Student: How does an antibody grip a surface that combines exposed strands, clustered glutamates and a positively charged helix? The target is an RNA-binding protein from Candidatus Woesebacteria: MKKLLEFLVKGILGSDNFKIAEESENGQGHFIISVPKEMVGLIIGKEGKTIKTIRNLLRVKATLEKVGVSVSVQEES

The starting antibody Fv is: VH: QVQLVQSGAEVKKPGASVKVSCKASGYTFTKYFINWVRQAPGQGLEWMGLINASDGSPNYAQKLQGRVTMTTDTSTSTAYMELRSLRSDDTAVYYCARYDHRDGRAYWGQGTLVTVSS VL: DIQMTQSPSSLSASVGDRVTITCKASQNVDLELGWYQQKPGKAPKRLIYSATNLVSGVPSRFSGSGSGTEFTLTISNLQPEDFATYYCQQLLLHPYTFGQGTKLEIK

Computed backbone of the complex, before any changes:
């Protein structure tokens, strides 16, 4: 799950300048994507379409593995 | 069963600091984040930040950046929130909370009243 | 920061009524929205997660709907224990902002 998210985020941003933190136990996965302030808009996308697409792709994998998944975004501090 | 138990109420003067504890039990402490939320009397809820219990990395609401420190002690399964340079408008009930993103449950501590008055 | 605006700020209703509370986000939050119930002197209790999913153990008279920027909490067949303050919270982008609250009072 985390590796898929890393692949998607790298492709969208065109760089490795991000971090992913994970909160997981017993088949749940919550991921926090940390990006520079100027890249928050890229990861969210217009009207939230990019982050929605990321979530939908993660949900396909999560459904096959019968786990929960959610994603949040933060500015790199 | 998941339980978060917070330290007791505190009365502070402006300019002082307060450190609230949140002892977790009934789950693997390092697998979850701890969120901190406060509520001034008669007011709504305000998210203050969270801390990743596995590596101690915090993320703070920008409004509080510079005045708040969140830490954990994994040996006691305890999270801490310290707020410095207290002002009267920091008077609030402070909550710790753990979210479960699989089944949607949220677990809250009982709250800690911090009163800031001269 | 994403602002969450609830309406109404307060409402009065009778037992047995159907009530609707709305929450509007200043930016698209997709489905990353929770609903909470809070009674005086108590910590909040989560009712709804991911905009539409009922937390286990919450009565089925509670339901959530919406996505993106507009969300609705509906309480059908209102019961005496449902008189409380209700909050929405977005969970897409830090800080995880709450709405200002809606106080539901008995008529």
């Amino acid at each position: 799950m985390k590796k898929l998210l890393e692949f998607l985020v790298k492709g969208i941003l065109g760089s490795d300048n991000f971090k992913i933190a994970e909160e997981s136990e017993n088949g749940q996965g919550h991921f926090i994507i940390s990006v520079p302030k100027e890249m928050v808009g890229l990861i969210i996308g217009k009207e939230g379409k990019t982050i929605k697409t990321i979530r939908n792709l993660l949900r396909v994998k999560a459904t096959l593995e019968k786990v929960g998944v959610s994603v949040s975004v933060q500015e790199e501090s | 069963q998941v339980q978060l138990v917070q330290s007791g109420a505190e009365v502070k003067k402006p300019g002082a600091s307060v450190k609230v504890s949140c002892k977790a039990s009934g789950y693997t402490f390092t697998k979850y984040f701890i969120n901190w939320v406060r509520q001034a009397p008669g007011q709504g809820l305000e998210w203050m930040g969270l801390i990743n219990a596995s590596d101690g990395s915090p993320n703070y609401a920008q409004k509080l950046q510079g005045r708040v420190t969140m830490t954990t002690d994994t040996s006691t399964s305890t999270a801490y929130m310290e707020l410095r340079s207290l002002r009267s408008d920091d008077t609030a009930v402070y909550y710790c909370a753990r979210y479960d993103h699989r089944d949607g449950r949220a677990y809250w501590g009982q709250g800690t009243l911090v009163t800031v008055s001269s | 920061d994403i602002q969450m605006t609830q309406s109404p700020s307060s409402l009065s209703a009778s037992v047995g009524d159907r009530v609707t509370i709305t929450c509007k986000a200043s930016q698209n939050v997709d489905l990353e929205l929770g609903w909470y119930q809070q009674k005086p002197g108590k910590a909040p209790k989560r009712l709804i997660y991911s905009a539409t999913n009922l937390v286990s153990g919450v009565p089925s008279r509670f339901s959530g709907s919406g996505s993106g920027t507009e969300f609705t909490l509906t309480i059908s067949n209102l019961q005496p224990e449902d008189f409380a303050t209700y909050y929405c919270q977005q969970l897409l982008l830090h800080p995880y902002t709450f709405g200002q609250g809606t106080k539901l009072e008995i008529k």

Tutor: It has to reconcile backbone hydrogen bonding, nonpolar packing and opposite charges within one site. The structures here are models, and computation alone decides whether a change strengthens, weakens or preserves binding. H: and L: mark the antibody's heavy and light chains, each numbered sequentially, and target residues have no prefix.

Student: What does H:F33M+L:Y96F do? H:F33, in CDR-H1, lies against A21, E22, E23 and I32, while L:Y96, in CDR-L3, hydrogen-bonds to H30 and S72.

Tutor: It scores below the starting design. Methionine keeps the backbone bond to E23 but loses A21 and E22, and phenylalanine lacks the hydroxyl for tyrosine's bonds. Either loss could matter.

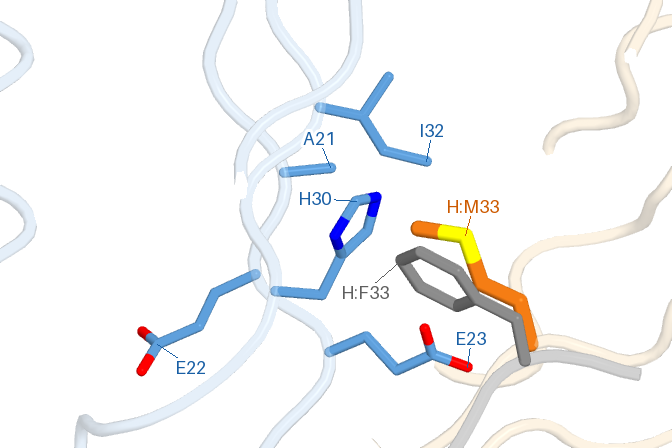
H:F33M near A21, E22, E23 and I32, with the old side chain gray, the new one orange and target residues blue. Only one of the repeated predictions is pictured each time, with dashes for its possible hydrogen bonds; the description keeps to bonds found in a majority of the models.

Student: And H:Y99K+L:L93I? H:Y99, in CDR-H3, only grazes E23, and L:L93 rests on V73.

Tutor: This is predicted to be strongly deleterious. Lysine finds no lasting partner despite the nearby glutamates, isoleucine shifts to I44, and several heavy-chain contacts disappear. An unpaired charge may disturb CDR-H3.

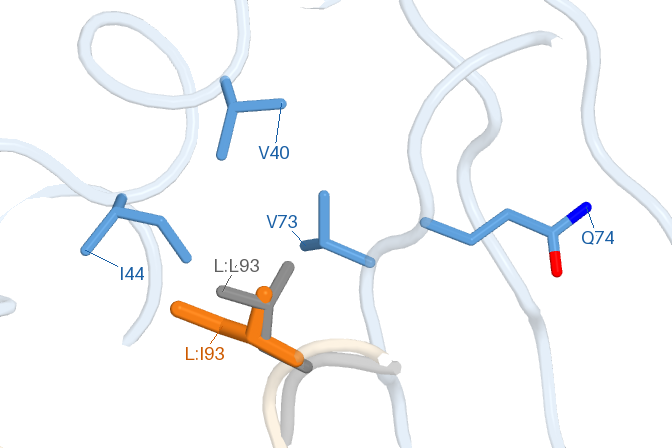
L:L93I with V40, I44, V73 and Q74.

Student: In H:N52E+L:Y96L, H:N52 of CDR-H2 starts with a faint contact to A21, and L:Y96 with its bonds to H30 and S72.

Tutor: The pair is expected to hurt. Glutamate gains a salt bridge with K19, but leucine loses steady contact with the target, which may outweigh that gain.

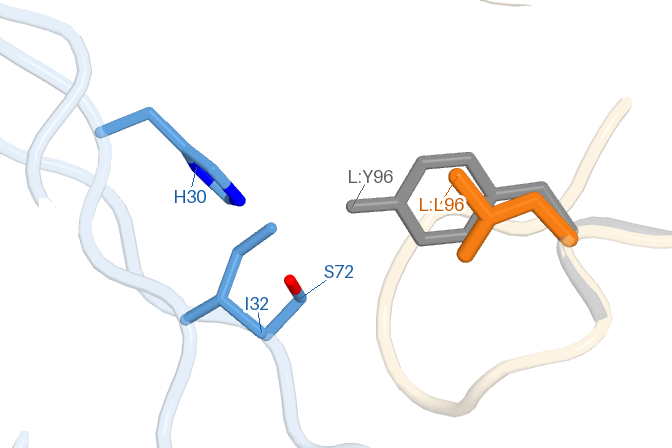
L:Y96L with H30, I32 and S72.

Student: What about H:N52S+H:H101R+H:R102Y? Besides H:N52 brushing A21, H:H101 hydrogen-bonds to E23 and S70, and H:R102 leans on Q28.

Tutor: By the model, it is much less likely to bind. No reliable binding position emerges, so contacts cannot tell us which change is responsible.

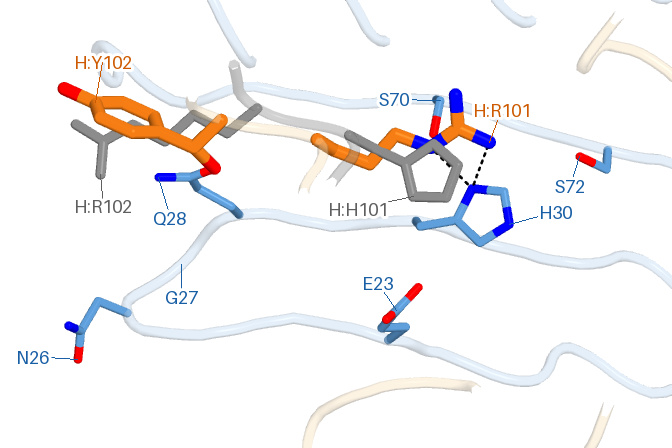
H:H101R and H:R102Y with E23, Q28, H30 and S70.

Student: Take H:Y32T+L:L92I. H:Y32 covers E23 and hydrogen-bonds to E25, while L:L92 nestles against I44 and I51 and pairs its backbone with V73.

Tutor: That scores far below the start. Threonine loses E25, and isoleucine keeps only the backbone pairing. Branching close to the backbone may keep it from reaching the target's nonpolar side chains as leucine does.

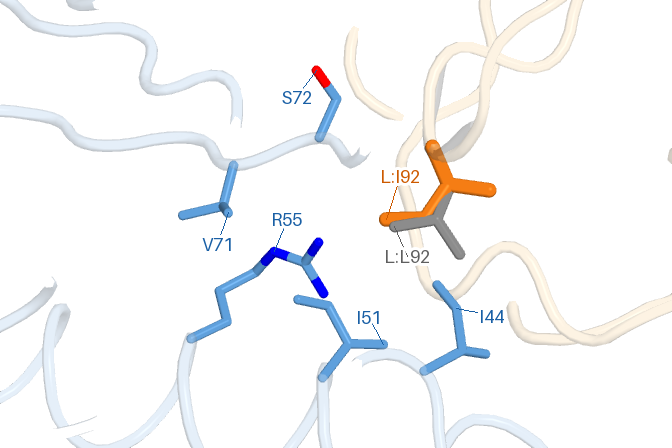
L:L92I with I44, I51 and R55.

Student: How does H:D103H+L:L31D fare? H:D103 has no stable target contact, and L:L31, in CDR-L1, just reaches R55.

Tutor: It is predicted to be beneficial and becomes the best design so far. L:D31 forms salt bridges with R55 and R59, L:D30 also engages R59, and L:L92 trades I44 for R55. The histidine makes no steady contact, so matching the helix's positive charge is the likelier explanation, though both changes are carried forward.

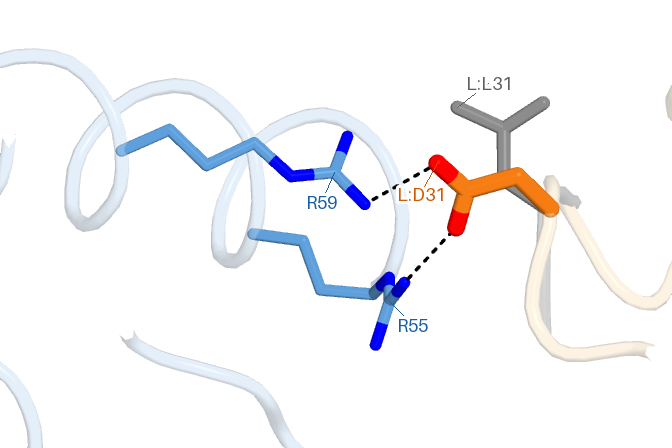
L:L31D with R55 and R59.

Student: On that background, consider H:R102Y+L:L91G. H:R102 touches Q28 and bonds to it through the backbone, and the backbone of L:L91 bonds to S72.

Tutor: This scores above the best design so far and replaces it. Tyrosine spreads across Q28 and G68, while glycine preserves the S72 bond, which needs no side chain. Broader packing or extra loop freedom could explain the gain, which comes even though L:Y96 lets go of S72.

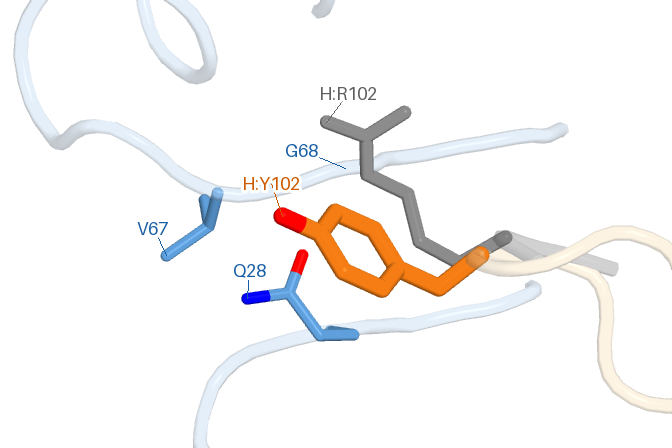
H:R102Y with Q28, V67 and G68.

Student: What of H:S57K+L:H94T? H:S57 has no steady partner. L:H94 contacts I32, hydrogen-bonds to Q74 and pairs its backbone with V73.

Tutor: The predicted effect is about neutral, so neither is adopted here. Lysine sits near the like-charged K19. Threonine keeps the V73 pairing and Q74 packing, loses I32 and the Q74 bond, and bonds to the E75 backbone. Gains and losses may cancel.

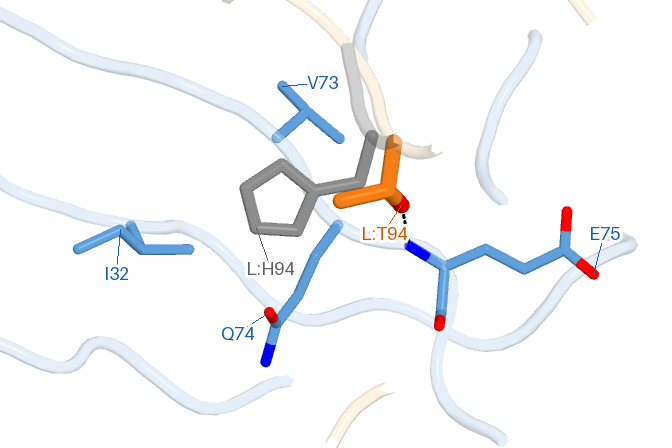
L:H94T with I32, V73, Q74 and E75.

Student: And L:D31L+L:H94V? These replace the aspartate bridging R55 and R59 and the histidine on I32, V73 and Q74.

Tutor: Together they are expected to hurt. Leucine merely skims R59, and L:D30 loses its bridge to that arginine too. Valine retains the V73 pairing and Q74 packing, much as threonine does, so I suspect the lost charge more.

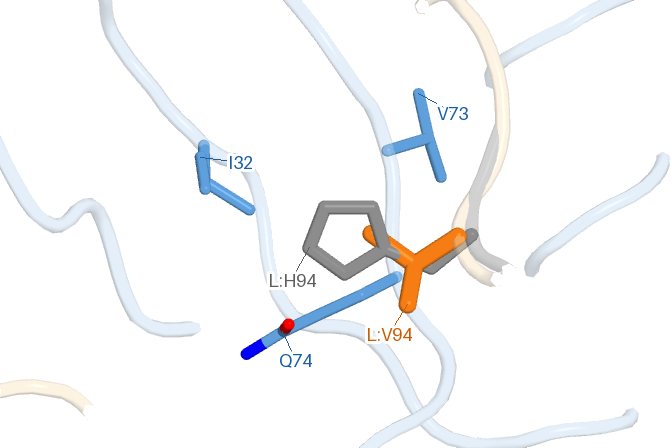
L:H94V with I32, V73 and Q74.

Student: In H:Y102P+L:L92V, the tyrosine starts on Q28 and G68, and the leucine on I51 and R55.

Tutor: The mutant scores far below the best design so far. Proline touches Q28 and G29 but leaves G68. Valine keeps its backbone paired with V73 yet reaches neither I51 nor R55. Both smaller residues probably leave useful surface uncovered.

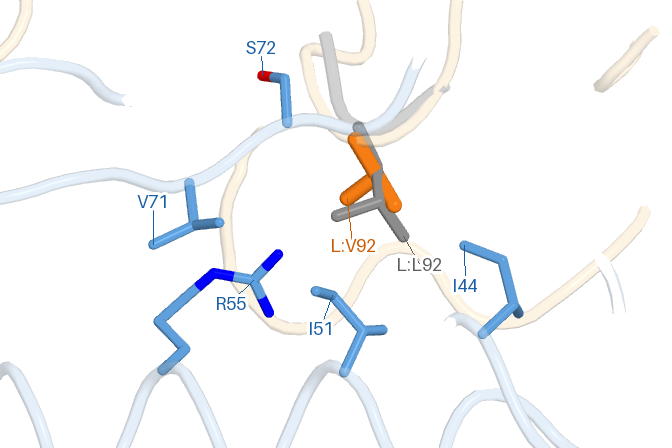
L:L92V with I44, I51 and R55.

Student: What about H:S57K+H:Y99L+L:H94T? H:S57 is free of the target, H:Y99 grazes E23, and L:H94 still meets I32, V73 and Q74.

Tutor: By the model this is more likely to bind, and all three changes enter the best design so far. Lysine hardly meets K19, and threonine holds V73 and Q74. Since those two were neutral together, H:Y99L appears to make the difference in this setting. Leucine has no steady target contact, so the contacts don't explain why. It may shape CDR-H3 in a way that lysine at this position does not.

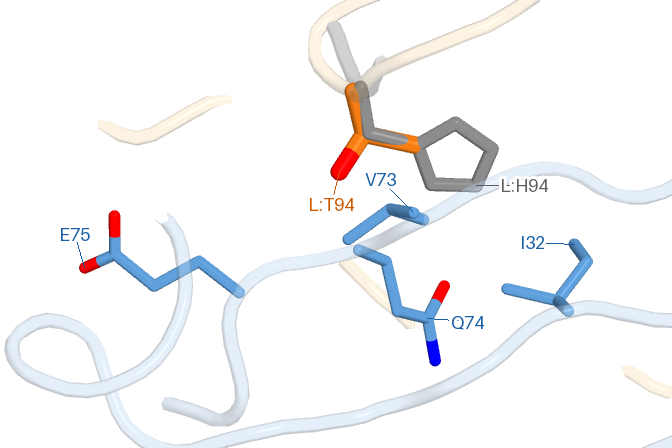
L:H94T in the triple mutant, with I32, V73, Q74 and E75.

Student: Consider H:Y32V+L:N28D+L:D30G. H:Y32 bonds to E25, L:N28 brushes E47 and G48, and L:D30 lies on K52 and bridges R55 and R59.

Tutor: The prediction is strongly deleterious. L:D28 gains a salt bridge with K52, but glycine gives up the arginine bridges, and valine touches E23 instead of E25. The new charge pair apparently cannot repay those losses.

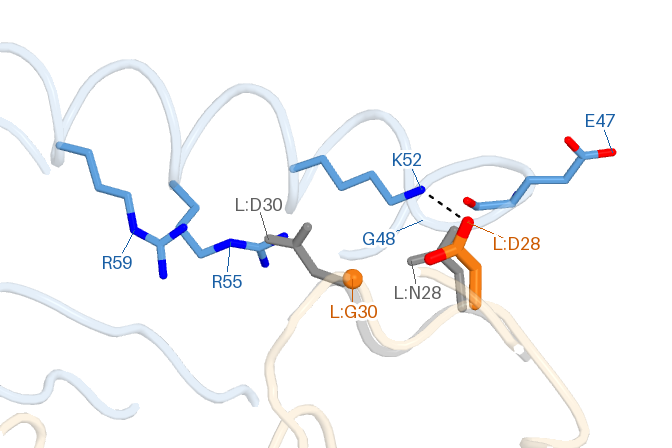
L:D30G and L:N28D with E47, K52, R55 and R59.

Student: And H:L50I+L:L92Q? H:L50 lightly contacts I32 and Q74, while L:L92 sits against I51 and R55.

Tutor: This is expected to hurt badly. Isoleucine makes the same faint contacts as H:L50. Glutamine touches I44 and hydrogen-bonds to R55 but loses I51, and the L:D30 bridge to R59 also goes. A polar group seems a poor substitute for leucine's nonpolar tip.

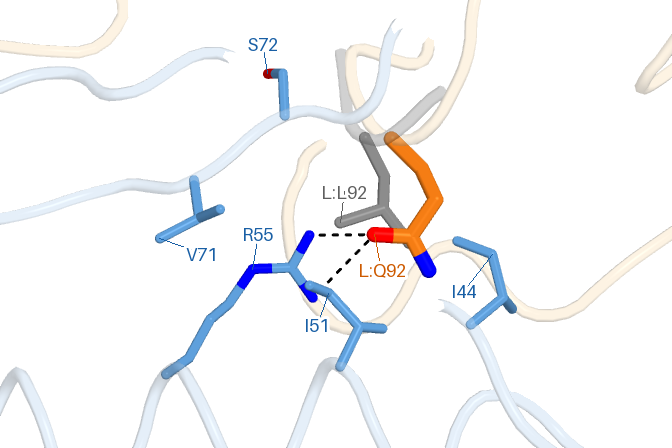
L:L92Q with I44, I51 and R55.

Student: What happens with H:Y32H+H:Y102R+L:T94H? H:Y32 bonds to E25, H:Y102 bonds to Q28 and covers G29 and G68, and L:T94 holds V73 and Q74.

Tutor: It scores below the best design so far. L:H94 recovers I32 and the Q74 bond, but H:H32 touches E25 without bonding, and arginine, resting on Q28 and S70, leaves both glycines. Losing the tyrosines is the plausible cost.

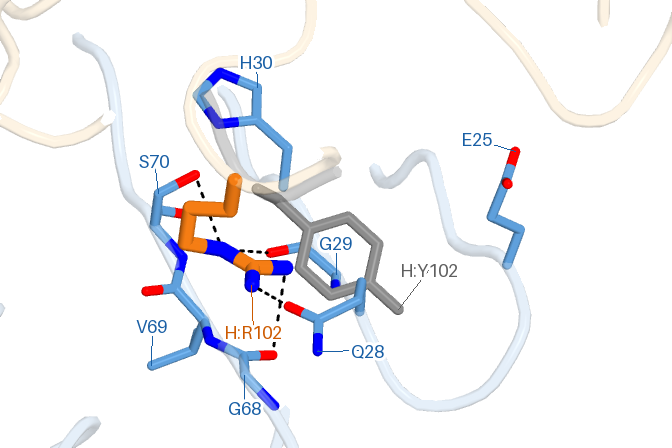
H:Y102R with Q28, G29, G68 and S70.

Student: How about H:D100Q+L:L92T? H:D100 sits against the like-charged E23, and L:L92 against I51 and R55.

Tutor: Binding becomes much less likely, by the model. Glutamine removes the charge clash and moves to H30. Threonine bonds to R55 but, like every other replacement for L:L92, loses I51. That recurring loss is suggestive, although each replacement comes with another change.

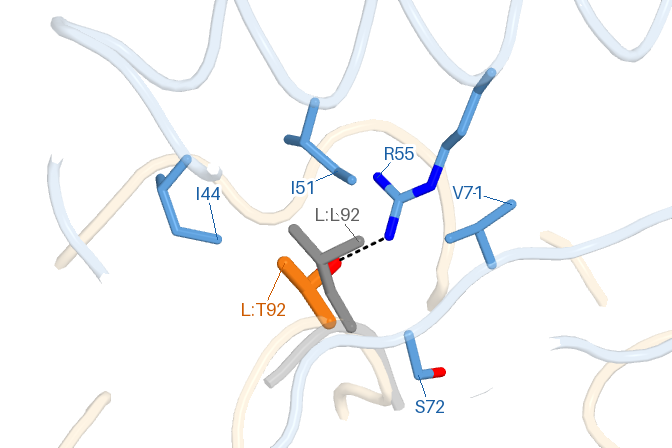
L:L92T with I44, I51 and R55.

Student: And H:F33K+L:Y96Q? H:F33 spans A21, E22, E23 and I32, while L:Y96 now only skims H30, I32 and S72.

Tutor: It scores far below the best design so far, and the antibody docks differently. Lysine ends up loosely near E75 and S77, and glutamine has no steady contact. Removing both rings may take away the packing that sets the orientation.

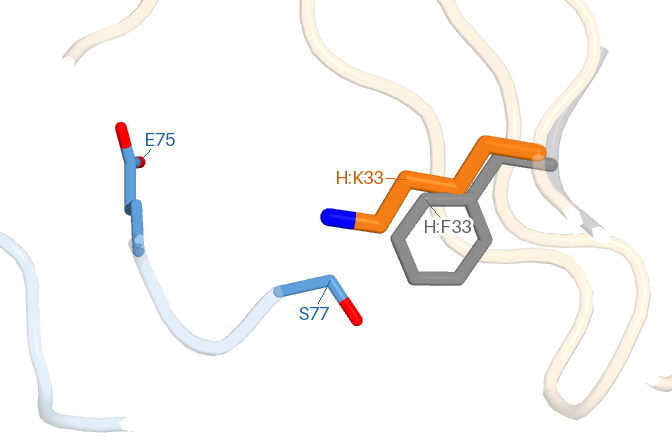
H:F33K with E75 and S77, the previous antibody overlaid on the new pose.

Student: What does H:Y102T+L:E32W+L:T94Q give? H:Y102 covers Q28, G29 and G68, L:E32 forms a salt bridge with R55, and L:T94 meets V73 and Q74.

Tutor: It is predicted to be strongly deleterious, with no trustworthy model of the complex. Swapping an acid for bulky tryptophan beside R55 could be costly, but there are no dependable contacts to confirm that.

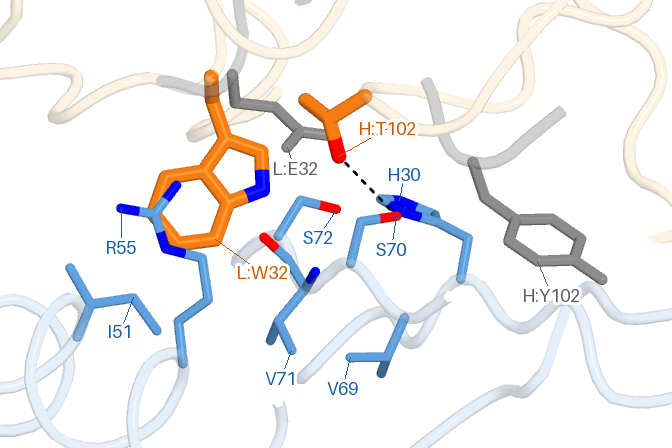
L:E32W and H:Y102T with H30, I51, R55 and S70.

Student: Which design comes out best overall?

Tutor: The one carrying H:S57K+H:Y99L+H:R102Y+H:D103H+L:L31D+L:L91G+L:H94T. It scores far above the start, with a confidently predicted interface: VH: QVQLVQSGAEVKKPGASVKVSCKASGYTFTKYFINWVRQAPGQGLEWMGLINASDGKPNYAQKLQGRVTMTTDTSTSTAYMELRSLRSDDTAVYYCARLDHYHGRAYWGQGTLVTVSS VL: DIQMTQSPSSLSASVGDRVTITCKASQNVDDELGWYQQKPGKAPKRLIYSATNLVSGVPSRFSGSGSGTEFTLTISNLQPEDFATYYCQQGLLTPYTFGQGTKLEIK

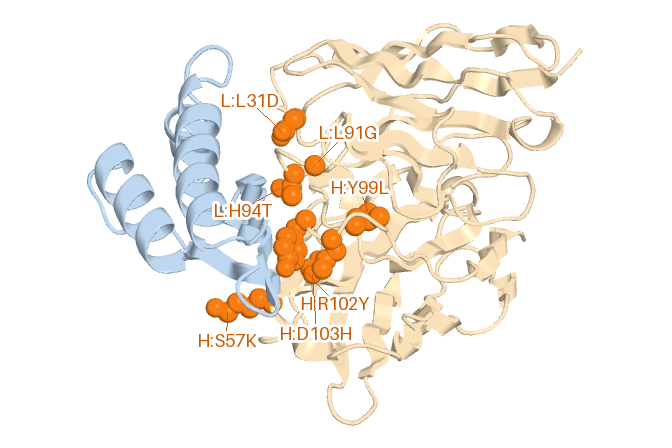
The final complex, with the target pale blue, the antibody pale orange and side chains that differ from the start as orange spheres.

Student: So what does this target want from a binder?

Tutor: The predictions favor a CDR-L3 whose backbone pairs with the target's strand, L:G91 bonding to S72, and L:L92 and L:T94 to V73. Position L:94 accepts threonine or histidine, whereas L:92 appears to need leucine's shape against I51 and R55. Beside it, they favor the acidic run L:D30, L:D31 and L:E32 facing R55 and R59.

On the heavy chain they favor aromatic rings: H:F33 across A21, E22, E23 and I32, H:Y32 bonding to E25, and H:Y102 over Q28, G29 and G68. Leucine is favored at H:99, perhaps indirectly.

Since the changes come in groups, individual preferences remain inferences. The predictions argue against shortening, reshaping or adding polarity to L:L92, removing the CDR-L1 acids, replacing those rings, or giving up established packing for an isolated salt bridge.